Q: What is the target, and where does the binder sit on it?

A: It is a type IV pilus assembly PilZ protein from Hirschia, possibly just one domain of it. The site consists mostly of strands and loops. Nothing here is measured: all structures and outcomes are computed predictions.

Q: The target's sequence is: MSDLSTKRLLVRNIGAKDRRRFRRVIHETTARCLWKDGHEFNAKTVDLCGGGVSLRTDEPCNLGDQIIIYVDQLGRLAGTAARKTEEGFAVSVKFVPQKLDKFVDQLTWIVNQRSLGLEDDRLSRRRTSSGQLIATYESGIVAQCNVIDISLLGVALRTSGPRPEIGSRVQIGRKAGRCARYVENGFAVEFLK

The starting design, a helical minibinder of 63 residues, is: DEKERFRELLFMEDEEFEKTLDEMRKVFKKNGFTDEEVDELIAGAKDSIAGFIAFFSLYLLLQ

Predicted complex (target, then binder):
Amino acid sequence: MSDLSTKRLLVRNIGAKDRRRFRRVIHETTARCLWKDGHEFNAKTVDLCGGGVSLRTDEPCNLGDQIIIYVDQLGRLAGTAARKTEEGFAVSVKFVPQKLDKFVDQLTWIVNQRSLGLEDDRLSRRRTSSGQLIATYESGIVAQCNVIDISLLGVALRTSGPRPEIGSRVQIGRKAGRCARYVENGFAVEFLK
Amino acid sequence: DEKERFRELLFMEDEEFEKTLDEMRKVFKKNGFTDEEVDELIAGAKDSIAGFIAFFSLYLLLQ
């Protein structure tokens, strides 16, 4: 049996002095949260509104600390820890008017999607790899490569030319790394610390 | 420090965040990325921490 929610969607009052008045939407989804010092943790949202989000988490907080929250399907929220709650803490988020309207539209879509059982893959985006990186091998070969995948720890590159020896140094822009393994038509580089 | 640049960008307020990502477009374009590809990378950076990491890491490699 589908879970048909009758939750009210946030309606923001118009006018500067009324911007603090908004309805809360009870919506539980996954949020990936980051403190300014780089510590990451997962939480669940409890409710959301045009002024913030309440999180369920065991993560301690200091009020006033800056936090970035990536809410599943709703994207990036930049805010501050505003108050502690029984389930965790609430984050105050300041939206510019255009982002607030988009946020409310996204919440409306999510609530309606659950009500109708529909999925919207417009939030999924296919990456392209037409851009190129220059890799300089330990041998002196300069290779023009396309990016297959990238992270803070390394990059996977496609090349039609020769590949570096596994274990050898590879320079890419200002980053240095070592060829860790081969992949189809390419190789993976792990960045040096 | 790359970690400090990472945190500075990640913790920008929305308007500055958007503007800074748009300014970084020039580096991608110089290296053969189309506007559509950069739009997708920027959208990814707004959608998830993994997308932001991919965007920022690639930007550093293109410098």

The first step changes the binder's Glu2 to Gln, Phe33 to Leu and Ala45 to Leu. Does that reduce predicted affinity?

A: Yes, it reduces it. Originally Glu2 pairs with target Lys175, Phe33 rests on target Gly131, and Ala45 has a backbone hydrogen bond with target Tyr70. The variant cannot be placed reliably, so the cause is unclear. The start remains the running best.

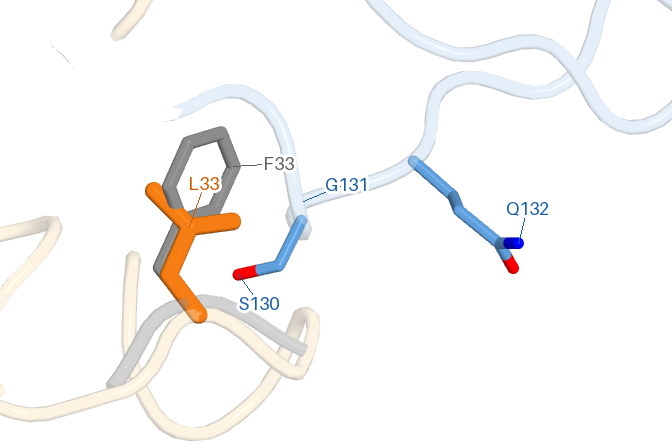
Phe33 to Leu, overlaid on the earlier pose, with the old side chain gray, the new one orange, and target Ser130, Gly131 and Gln132 blue. In every panel, a dashed line is a polar contact in that particular model; a bond that most other predictions lack is treated as absent in the text.

Q: Is changing Glu2 to Ile, Glu37 to Asp and Leu61 to Thr deleterious?

A: No, it is predicted to be neutral, and is not kept. The salt bridge to target Lys175 and hydrogen bonds to target Ser130 disappear. Thr61 only grazes the target patch that Leu61 covers: Leu133, Ile172, Lys175 and Phe191. The contacts don't explain this tolerance.

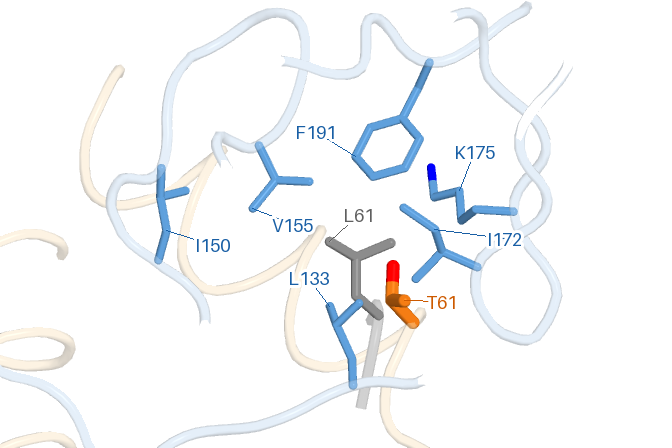
Leu61 to Thr beside target Leu133, Ile172, Lys175 and Phe191.

Q: Does Phe11 to Tyr with Ile49 to Val improve binding, or is it a liability?

A: It's a predicted liability, with no dependable pose. In the running best, Phe11 lies against target Trp35, Lys36 and Gln66 through Ile68, and Ile49 against target Arg32, Leu34 and Tyr70. Either the added hydroxyl or the shorter side chain might spoil that packing.

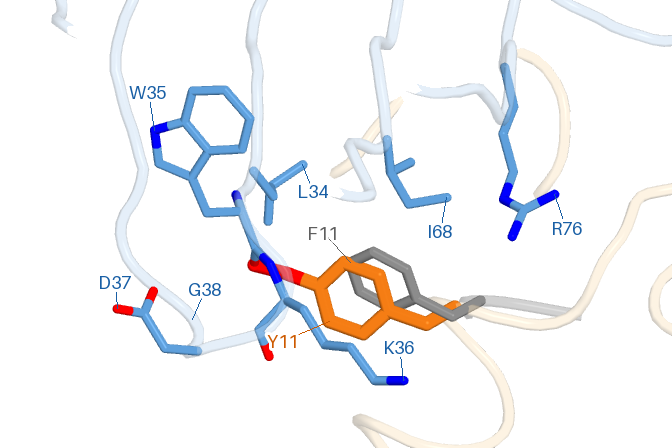
Phe11 to Tyr near target Trp35, Lys36 and Ile68.

Q: Do Phe11 to Tyr, Asp14 to Glu and Leu61 to Tyr reduce affinity?

A: Yes, predicted affinity falls, and the binder's placement becomes uncertain. The edits alter two hydrophobic contact residues and lengthen the acid that pairs with target Arg76 and Lys99, so none can be singled out.

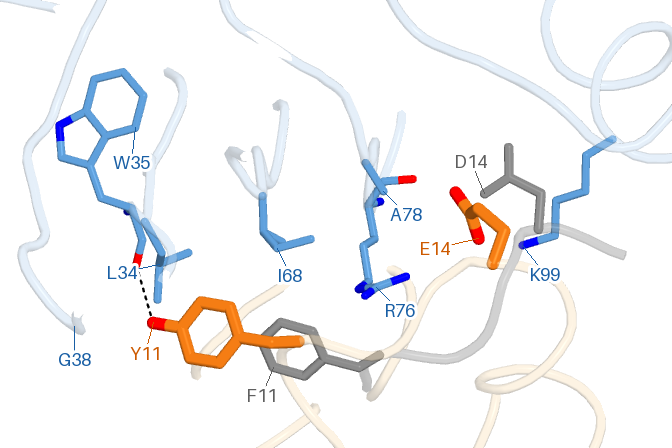
Phe11 to Tyr and Asp14 to Glu, with target Trp35, Ile68, Arg76 and Lys99.

Q: Is Phe33 to Leu with Leu61 to Tyr deleterious?

A: No, it is computed as neutral, and the running best stands. The binder shifts, neither new residue keeps a steady contact, and hydrogen bonds to target Ser130 and Gln132 are lost. Why that costs so little is unclear.

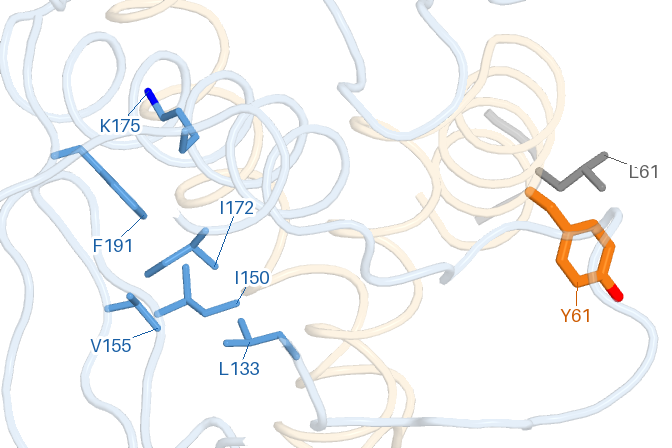
Leu61 to Tyr near target Leu133, Val155 and Phe191.

Q: Does Arg5 to Glu with Phe17 to Ala help or hurt?

A: It improves predicted binding and becomes the running best. Arg5 has no steady partner, whereas Glu5 forms a salt bridge with target Arg174. Binder Leu60 also gains contact with target Arg174 and Lys175. Ala17 gives up the ring's packing against target Arg76, so the charge reversal seems the likelier source of the gain, though it is not isolated.

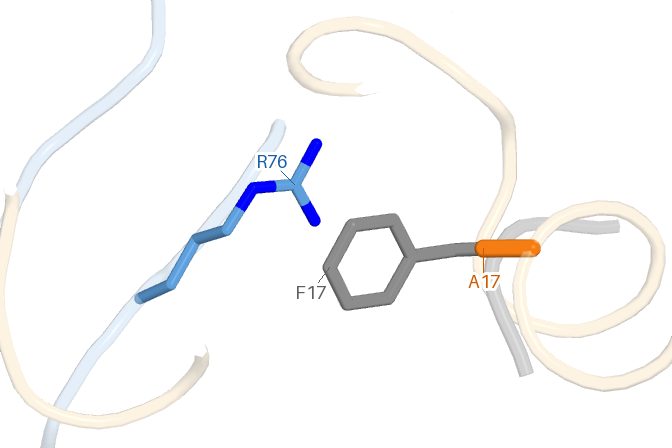
Phe17 to Ala beside target Arg76.

Q: Do Ala17 to Phe, Lys46 to Glu and Asp47 to Glu reduce affinity?

A: Yes, predicted affinity drops sharply. Yet Phe17 regains target Arg76, position 46 keeps its backbone hydrogen bond to that arginine, and position 47 still just brushes the target. Binder Gln63 loses target Arg174, but the contacts hardly account for so large a fall.

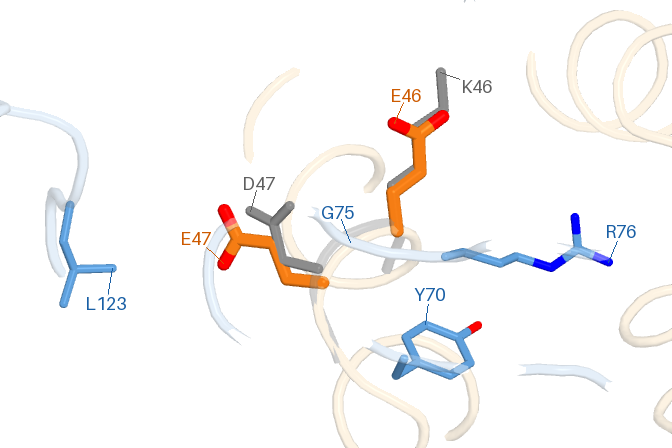
Lys46 to Glu and Asp47 to Glu near target Tyr70, Gly75 and Arg76.

Q: Is changing Phe33 to Gln, Leu60 to Ser and Leu61 to Phe deleterious?

A: Yes, strongly so in the prediction, and no trustworthy pose emerges. Leu60 lies along target Arg174 and Lys175, with Leu61 in the largely hydrophobic patch next to them. Serine may offer too little surface, or phenylalanine the wrong shape, and losing Phe33 from target Gly131 could contribute.

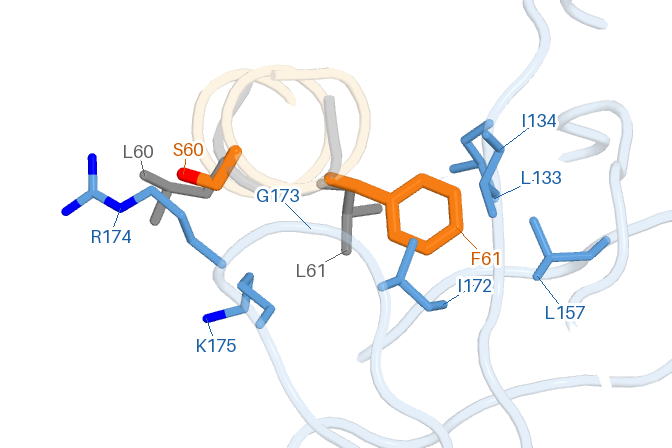
Leu60 to Ser and Leu61 to Phe, overlaid on the earlier pose, with target Leu133, Ile172, Arg174 and Lys175.

Q: Do Leu10 to Ile, Ile49 to Tyr and Ser57 to Ala improve binding, or are they a liability?

A: They improve modelled binding, and all are carried forward. Ile49 in the preceding design touches only target Tyr70; Tyr49 also reaches target Arg32 and Leu34 and hydrogen-bonds to Glu40. A ring with a polar tip plausibly suits that mixed surface. Ile10 picks up target Leu34, and Ala57 trades target Lys175 and Phe191 for Ile150, so the credit belongs to the set.

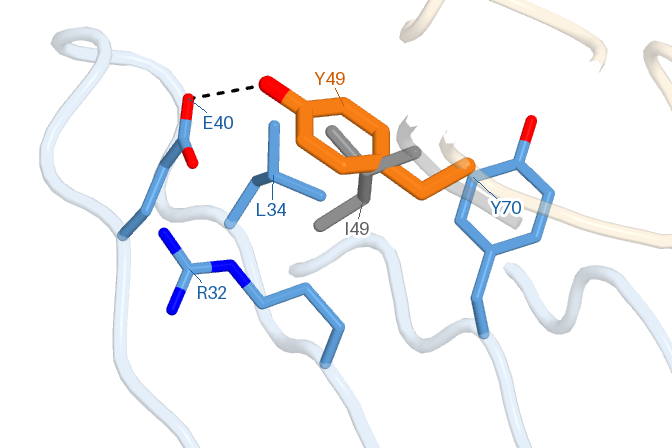
Ile49 to Tyr among target Arg32, Leu34, Glu40 and Tyr70.

Q: Do Met12 to Gly, Tyr49 to Ile and Ala57 to Ser reduce affinity?

A: Yes, a large loss is predicted, with the pose unresolved. The edits remove the hydroxyl that bonds to target Glu40 and make the residue facing target Ile150 polar. Met12 only skims target Arg76, but glycine could loosen its loop.

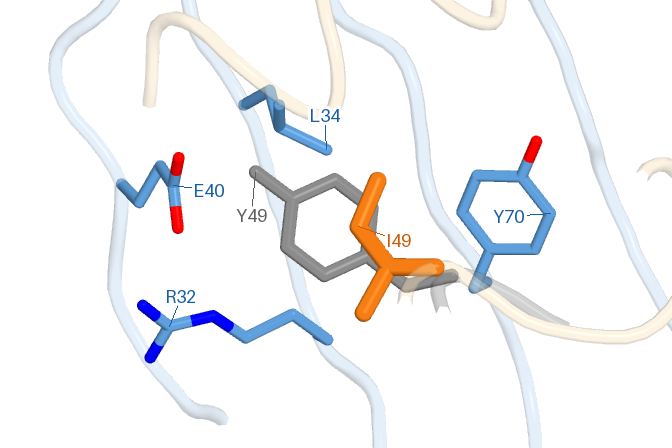
Tyr49 to Ile, overlaid on the earlier pose, with target Arg32, Leu34, Glu40 and Tyr70.

Q: Is changing Glu5 to Trp, Ile10 to Phe and Met12 to Leu deleterious?

A: Yes, it is predicted to be very deleterious, and the binder has no convincing placement. Tryptophan cannot replace the salt bridge to target Arg174, and phenylalanine may crowd target Leu34, Ile68 and Tyr70, where Ile10 fits.

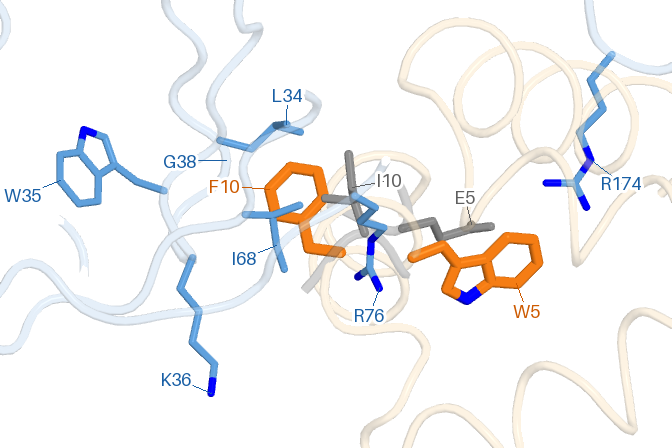
Ile10 to Phe and Glu5 to Trp near target Leu34, Ile68 and Arg174.

Q: Is Ser48 to Asp an improvement or a liability?

A: It's a severe predicted liability, leaving the pose in doubt. Ser48 sits in the loop before the fourth helix and scarcely meets target Tyr70, so lost contact is a poor explanation. Aspartate might disturb the loop or bring an unwelcome charge.

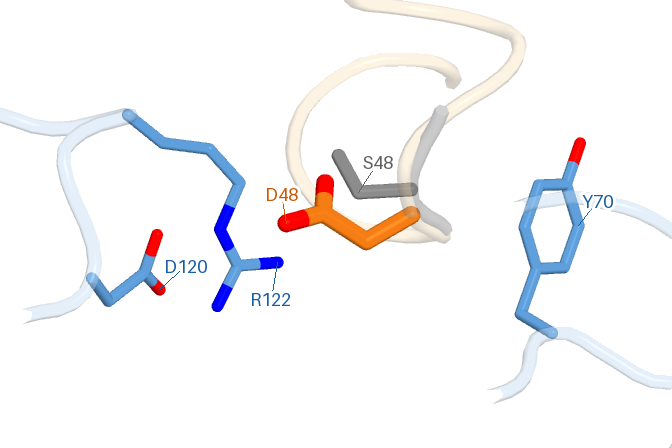
Ser48 to Asp, overlaid on the earlier pose, with target Tyr70, Asp120 and Arg122.

Q: Does Glu5 to Gln with Phe11 to Tyr reduce affinity?

A: Yes, it reduces computed affinity. Uncharged Gln5 loses the salt bridge to target Arg174. Tyr11 gains a hydrogen bond to the backbone of target Ile67 but loses target Trp35, and binder Asp14 no longer pairs with target Lys99. The new bond apparently fails to compensate.

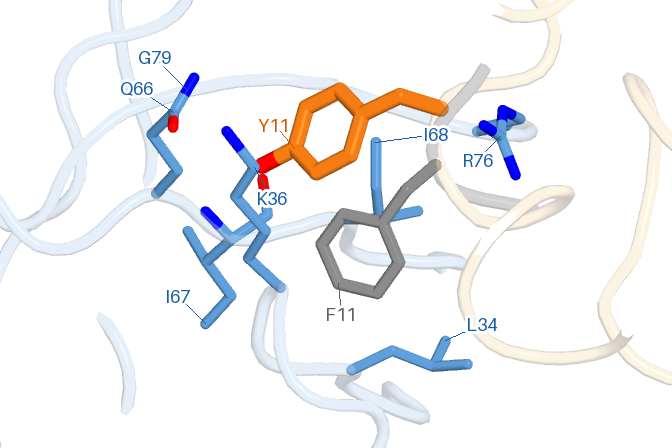
Phe11 to Tyr beside target Lys36, Gln66, Ile67 and Ile68.

Q: Is Ala17 to Phe, by itself, deleterious?

A: No, it is predicted to be advantageous, and gives the new running best. From the second helix, the ring reaches target Arg76, which alanine does not. That arginine also gains a backbone hydrogen bond with binder Met12 and a salt bridge with binder Asp14. This suggests that the earlier step restoring Phe17 suffers from its edits at 46 and 47, although the background differs.

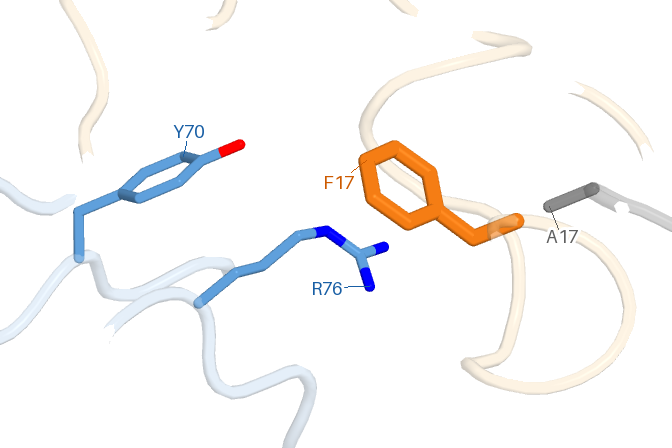
Ala17 to Phe with target Tyr70 and Arg76.

Q: Does Ala57 to Gly with Leu61 to Tyr improve binding, or is it a liability?

A: It's a major liability in the model. Gly57 loses target Ile150, and Tyr61 retains only target Lys175 and Phe191 from leucine's patch. The binder shifts, breaking the salt bridges of its Glu2 and Glu5. Glycine may weaken the helix, and since Tyr61 also appears in a neutral step, it cannot simply take the blame.

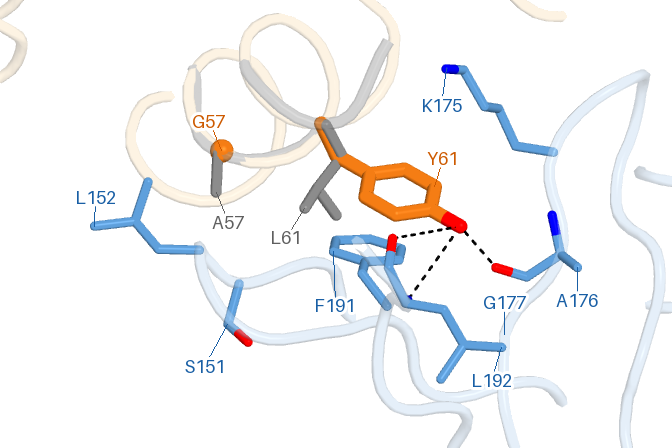
Leu61 to Tyr and Ala57 to Gly, with the old binder overlaid on the new pose, near target Leu152, Lys175 and Phe191.

Q: Do Gly32 to Tyr, Ala57 to Val and Leu62 to Phe reduce affinity?

A: No, they leave predicted affinity about as is, and are not kept. Val57 adds target Leu152 and Phe191, while binder Leu61 loses target Ile150, perhaps an even trade. Phe62 meets target Leu133 as leucine does, and Tyr32 finds no steady partner.

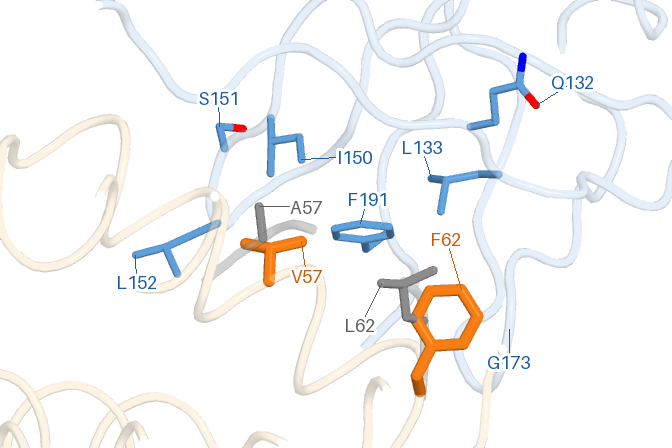
Ala57 to Val and Leu62 to Phe near target Leu133, Ile150, Leu152 and Phe191.

Q: Is Ala54 to Tyr deleterious?

A: No, it is predicted to be neutral, so alanine stays. Tyrosine turns a glancing touch on target Ile150 into packing, but binder Leu58 loses that same residue. One contact seems merely to replace another.

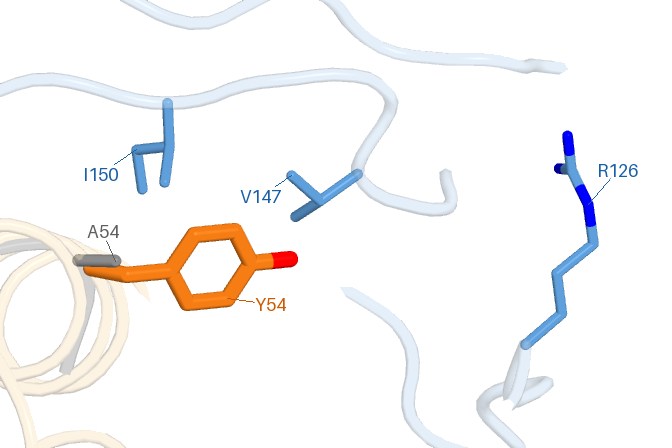
Ala54 to Tyr beside target Arg126, Val147 and Ile150.

Q: Does Met12 to Gly help binding or hinder it?

A: It greatly hinders predicted binding, and no reliable pose remains. Met12 hydrogen-bonds to target Arg76 through backbone, which glycine also has, so the likelier problem is extra flexibility between the first two helices. This edit may also explain much of the loss in the earlier step containing it.

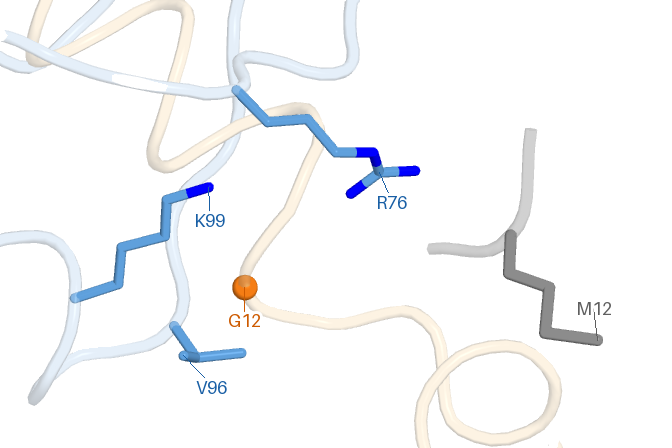
Met12 to Gly, overlaid on the earlier pose, with target Arg76, Val96 and Lys99.

Q: Which design is best overall?

A: The one carrying Arg5 to Glu, Leu10 to Ile, Ile49 to Tyr and Ser57 to Ala, with Phe17 restored. It is predicted to bind far better than the start, with a confidently modelled interface. Its sequence is: DEKEEFRELIFMEDEEFEKTLDEMRKVFKKNGFTDEEVDELIAGAKDSYAGFIAFFALYLLLQ

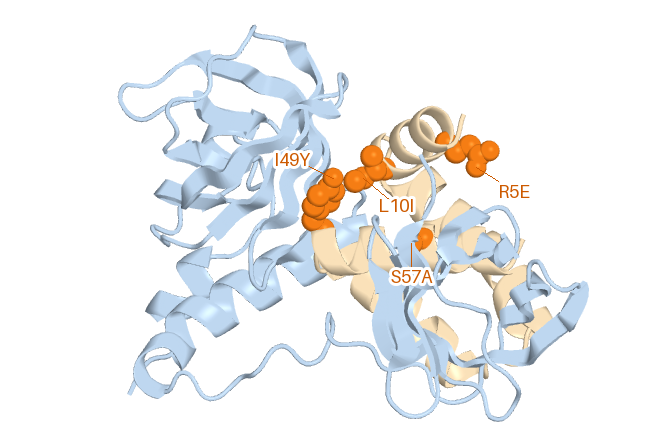
The whole final complex, with the target pale blue, the binder pale orange, and side chains that differ from the start as orange spheres.

Q: What does this target want from a binder?

A: The predictions favor surrounding target Arg76 with an aromatic ring at binder position 17, an acid at 14, and backbone hydrogen bonds from 10, 12 and 46. Phe17 is the only gain traced to a single edit. With support from combined edits, they also favor an acid at 5 facing target Arg174, Ile10 and Phe11 against target Leu34 and Ile68, and Tyr49 reaching target Glu40.

Along the fourth helix, they favor a small nonpolar residue at 57, alanine or valine, against target Ile150, and leucines at 60 and 61. Leu61 covers the target's patch around Leu133, Ile172 and Phe191, although some replacements are tolerated.

They argue most directly against glycine at 12 and aspartate at 48, both loop positions with little side-chain contact. Tyrosine at 11 appears only in losing variants, though never alone, and extra bulk at 54 or 62 brings no predicted gain.